Side-chain substitutions in a minibinder and their predicted effects

The target is a bacterial dinitrogenase iron-molybdenum cofactor biosynthesis domain-containing protein.

Target sequence: MQIEHTKRPNVAVASFSGIEVDLHIGHARQLLIYGPGENGVVSMLGARSTPEPGGGEARWKALAEVLTDCFALLTSGAGPKPIKVLEDQDIDVFITEGNIKGAVDIVFGGGK

Starting binder sequence: QTIKEKNKDLIDEILKELSSLSEEGKNGVYIFLNFVENVDAIKSKKKIKKGLKVTDEIIKVLEKDNKKVAELVKEIKKDVEKEYPVDQ

Predicted structure:
Amino acid sequence: MQIEHTKRPNVAVASFSGIEVDLHIGHARQLLIYGPGENGVVSMLGARSTPEPGGGEARWKALAEVLTDCFALLTSGAGPKPIKVLEDQDIDVFITEGNIKGAVDIVFGGGK
Amino acid sequence: QTIKEKNKDLIDEILKELSSLSEEGKNGVYIFLNFVENVDAIKSKKKIKKGLKVTDEIIKVLEKDNKKVAELVKEIKKDVEKEYPVDQ
């Protein structure tokens, strides 16, 4: 899926620790953003605030709008509603609890 | 009042110094500020304790890059510990 990276080059990560994917998307007030750096190497680009809790589906649509530059979200958990809303906006949701660097490398490496 | 709100001025000072940091230092700041943003919503003492330990490692990196930033992070960490005391 090479073409998706040029329009959505980044990945959002729900992490409390900053070293593992260890935060459920429902509890994440901020996400870490990974993507190509100056030399094209995937690195941490910054952190991004999420919409206020509440609002049901509207909350998840607002999240998708915050993540228009991302092709994926890595999180330790998500319900079916945020998954559907994000995937409808071309943001793949990956449920994982592994080391961030490894998980990000797999997602950017195009593993199938 | 959240940890982020109590420390807004200190966080602004950290961000002003961001360009002076190594890549590792910048990553540390992003991780630390993300921890601060999320800490008031997390109910788990175990997760908060882990975040504080990661913060200790970040401080070591920052002391090599910019001691002012390291001290600002230490000050905010103390507020986290005061608000969210964890057993060791």

All structures and binding outcomes described here are computed rather than measured.

Step 1 makes I42V in a binder loop, where isoleucine rests against target F16. Predicted affinity improves over the starting design, and the variant becomes the running best. Valine keeps the F16 contact, so its smaller branched side chain may simply fit more comfortably beside the ring.

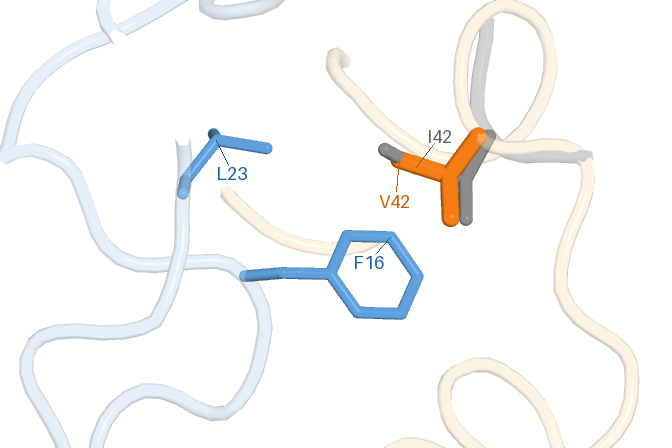
I42V beside target F16 and L23, with the old side chain gray, the new one orange and target residues blue. Only one of the repeated predictions is pictured each time, with dashes for its possible hydrogen bonds; a bond that most other predictions lack is treated as absent in the text.

Step 2 tries K47L in binder helix 3, where lysine lies against target F16 and hydrogen-bonds to the D22 backbone. The predicted effect on binding is about neutral, and the running best stands. Leucine touches both residues. Binder K50 gains a salt bridge to target D22 and binder V54 meets target I19, while binder Y30 loses a hydrogen bond to the target L45 backbone. Gains and losses may cancel.

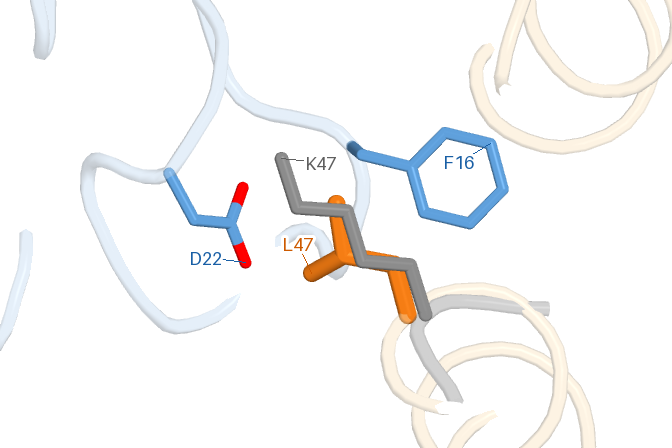
K47L with target F16 and D22.

Step 3 tests N38M in binder helix 2. The asparagine contacts target F16 and L23 and hydrogen-bonds to the backbone of R29 and Q30. Predicted binding moves downward, so N38 stays. Methionine cannot be placed reliably, but it lacks the amide for those hydrogen bonds, a plausible cause.

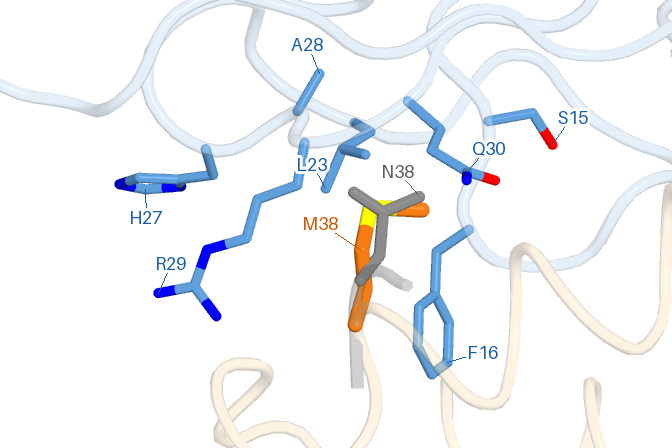
N38M among target F16, L23, R29 and Q30.

Step 4 combines N27D, in helix 2 against target M44, with K47L, at the lysine touching target F16 and D22. Relative to the running best, the pair strengthens the modelled association, and both are kept. Aspartate still meets M44, and the contact changes of step 2 recur. Since K47L alone is neutral, N27D appears to matter, by itself or together with the leucine, though its contacts do not show why.

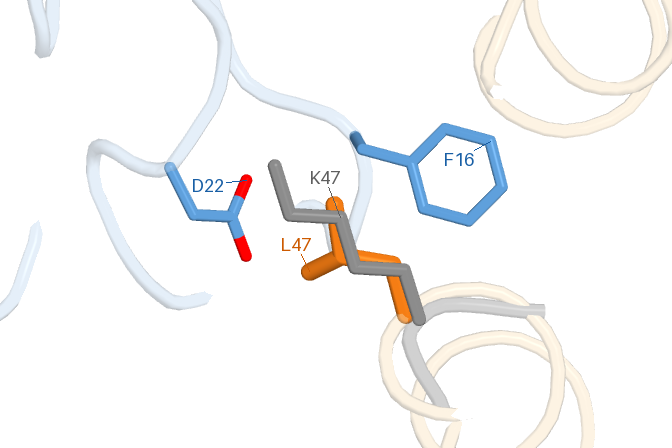
K47L, one of the paired substitutions, with target F16 and D22.

Step 5 makes K50G in helix 3, where lysine touches target S17 and forms salt bridges with E20 and D22. The variant is expected to fall short of the running best and is dropped. Glycine makes no lasting target contact. Losing the positive charge beside this acidic loop probably hurts, and glycine may also loosen the helix.

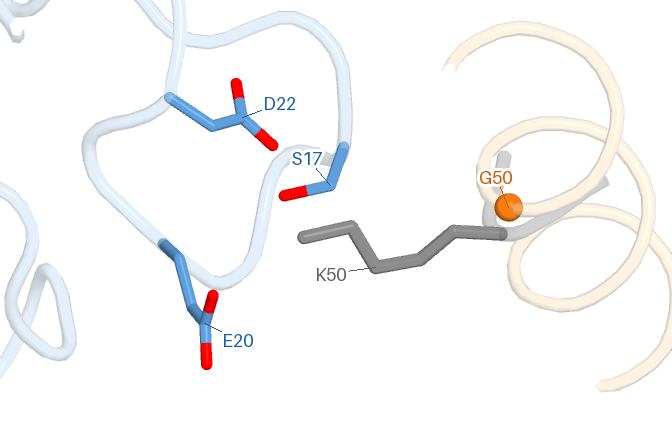
K50G with target S17, E20 and D22.

Step 6 pairs G28A and A41S in helix 2. The glycine has no consistent target contact, and the alanine only grazes target H27 and R29. Predicted affinity improves, and both join the running best. Binder A28 still does not engage the target, while S41 hydrogen-bonds to the target H27 backbone. That bond, alanine's preference for helices, or both could be responsible.

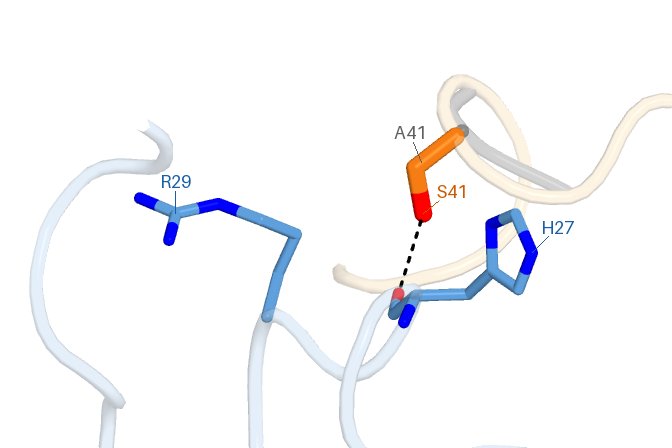
A41S with target H27 and R29.

Step 7 tries V54I in helix 3, where valine sits against target I19. The computed effect on binding is strongly detrimental, so V54 remains. Isoleucine also touches I19, leaving the loss unexplained by contacts, although its extra methyl group may crowd a snug site.

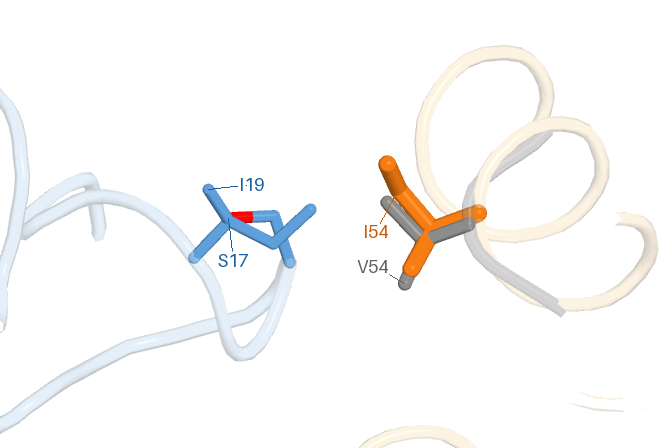
V54I with target S17 and I19.

Step 8 makes E37D in helix 2, shortening a side chain that lies along target R29 and Q30. Predicted binding moves sharply downward, and the substitution is discarded. Aspartate hydrogen-bonds to Q30, as does the backbone of binder N34, but the R29 contact disappears. A charge held closer to the helix may be costly to bury here, and aspartate also favors helices less.

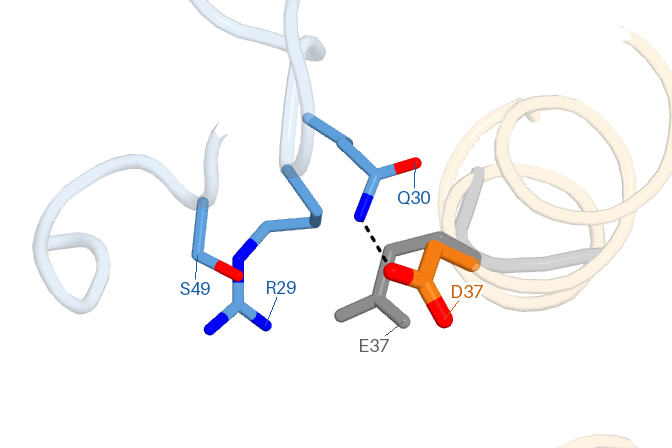
E37D with target R29, Q30 and S49.

Step 9 combines I31S and K50Q. The helix 2 isoleucine covers target G18 and M44, while the lysine meets target S17, E20 and D22. Together the substitutions greatly weaken the modelled association, and neither is kept. Serine only brushes G18 and M44, and glutamine scarcely reaches S17 and E20. Lost hydrophobic packing and lost salt bridges may both contribute.

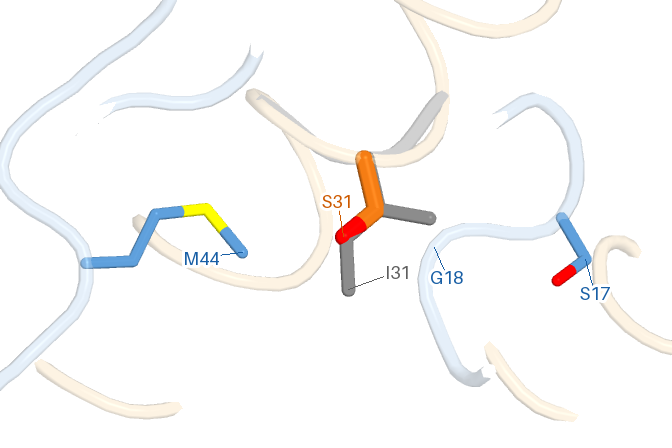
I31S with target S17, G18 and M44.

Step 10 tests E37G, removing the side chain that lies along target R29 and Q30. The variant is expected to surpass the running best by a wide margin and replaces it. Glycine hardly touches either residue, but binder K4 in helix 1 now hydrogen-bonds to target S49, and binder N38 settles against Q30. Read alongside E37D, this suggests that an acidic side chain of either length hinders a close fit.

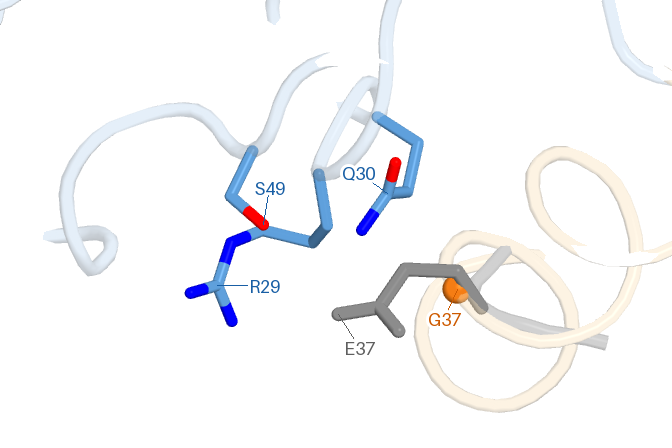
E37G with target R29, Q30 and S49.

Step 11 pairs I31L, at the contact with target G18 and M44, with V54I, at the contact with target I19. Predicted affinity diminishes, and the running best is unchanged. Leucine keeps the same partners, but I54 shifts to target S17. Binder K50 loses target S17 and E20, and binder D27 loses M44, although binder Y30 regains its bond to the target L45 backbone. Step 7 makes V54I a suspect, while leucine's own effect is unresolved.

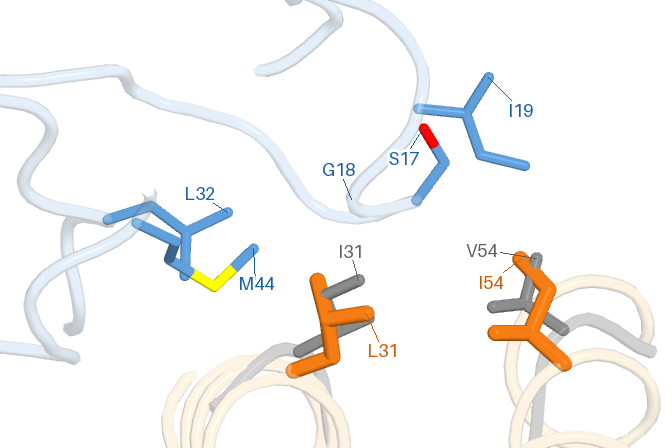
I31L and V54I with target S17, G18, I19 and M44.

Step 12 makes D27F and N38H. The aspartate touches target M44, and the asparagine contacts target F16, L23 and Q30 while bonding to the R29 and Q30 backbone. The predicted effect is strongly detrimental, and both are dropped. Neither new side chain has a dependable modelled position. Disrupting the asparagine's hydrogen bonds would agree with step 3, but D27F may share the blame.

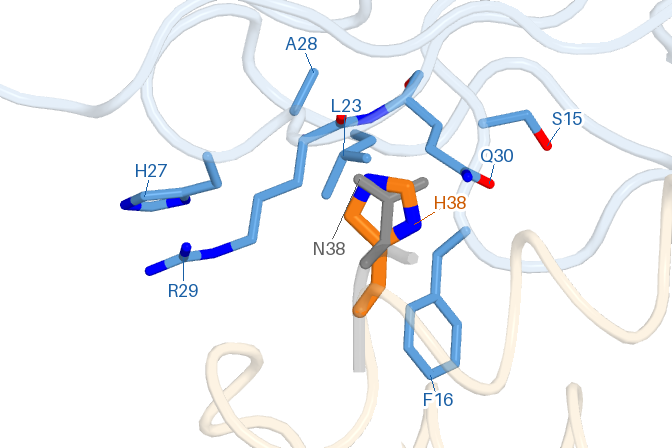
N38H among target F16, L23, R29 and Q30.

Step 13 introduces G37E and S41E in helix 2. The glycine skims target R29 and Q30, and the serine bonds to the target H27 backbone. Predicted binding falls steeply, so neither is adopted. Binder E37 touches Q30 and E41 leans on H27 and R29, but the serine's hydrogen bond and the contacts gained in step 10 vanish. Undoing E37G probably explains part of the loss, and bulk at 41 may add to it.

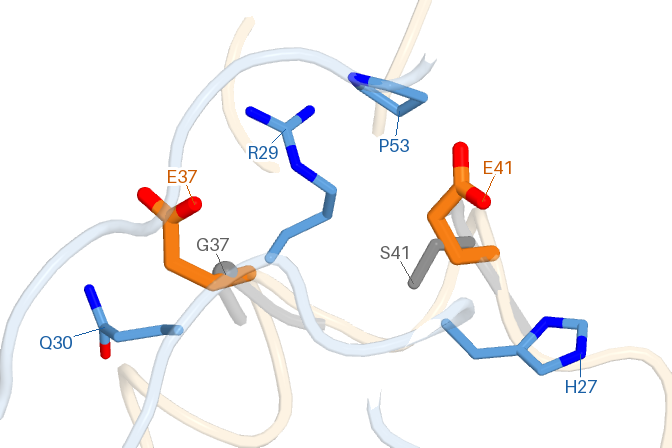
G37E and S41E with target H27, R29 and Q30.

Step 14 tries L33R in helix 2, where leucine makes only glancing contact with target Q30. The modelled association is essentially unaltered, and L33 stays. Arginine merely brushes target Q30 and A47, suggesting a peripheral position that tolerates either side chain.

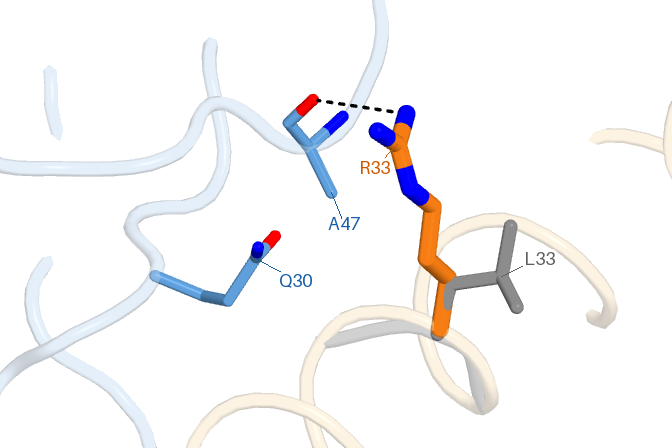
L33R with target Q30 and A47.

Step 15 makes N34S in helix 2, where asparagine hydrogen-bonds to the target S15 backbone and touches L32. The variant is expected to bind less well than the running best and is set aside. Serine preserves both interactions and binder K4 gains a bond to target Q30, but binder V54 loses target I19. The shorter side chain may shift how the binder sits.

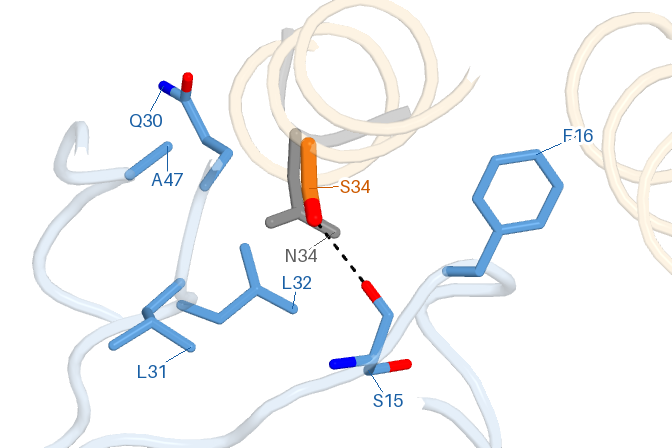
N34S with target S15, Q30 and L32.

Step 16 combines Y30K and N34Y in helix 2. The tyrosine spans target M44, L45 and G46, and the asparagine meets target S15 and L32. Predicted affinity diminishes greatly, and neither is kept. Binder K30 reaches only M44, while Y34 spreads across the target and bonds to the S15 and Q30 backbone. Binder N38 gains hydrogen bonds to target F16 and Q30 but loses L23 and its R29 bond, and binder K4 loses target S49. Reduced coverage of the M44 strand or crowding by the new ring may outweigh the added contacts.

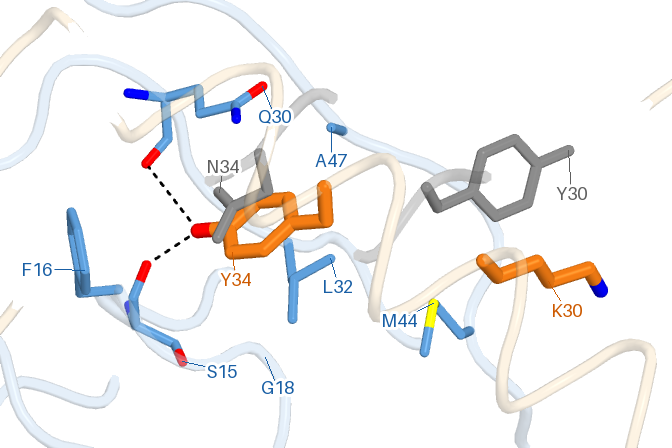
Y30K and N34Y with target S15, F16, Q30, L32 and M44.

The overall best design comes from step 10 and carries N27D, G28A, E37G, A41S, I42V and K47L. It is predicted to bind far better than the start, with a confidently modelled interface.

Final binder sequence: QTIKEKNKDLIDEILKELSSLSEEGKDAVYIFLNFVGNVDSVKSKKLIKKGLKVTDEIIKVLEKDNKKVAELVKEIKKDVEKEYPVDQ

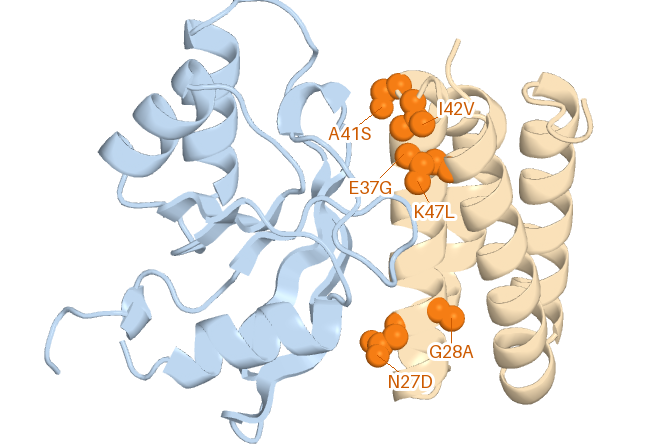
The final complex, with the target pale blue, the binder pale orange and side chains that differ from the start as orange spheres.

For this target, the predictions favor hydrophobic side chains around target F16, supplied by binder F35, V39, V42, L47 and I48. Binder Y30 and I31 cover the region around target M44, with D27 alongside, and valine suits position 54 better than isoleucine against target I19. Exposed target backbone calls for compact hydrogen-bonding partners: asparagine at binder positions 34 and 38, and possibly serine at 41, which was gained together with A28. The acidic target residues E20 and D22 favor lysine at 50. Glycine is the best residue tried at 37, while 33 accepts leucine or arginine. The predictions argue against acidic residues at 37, removing the charge at 50, enlarging 54, and replacing either asparagine, even where the replacement keeps or adds contacts.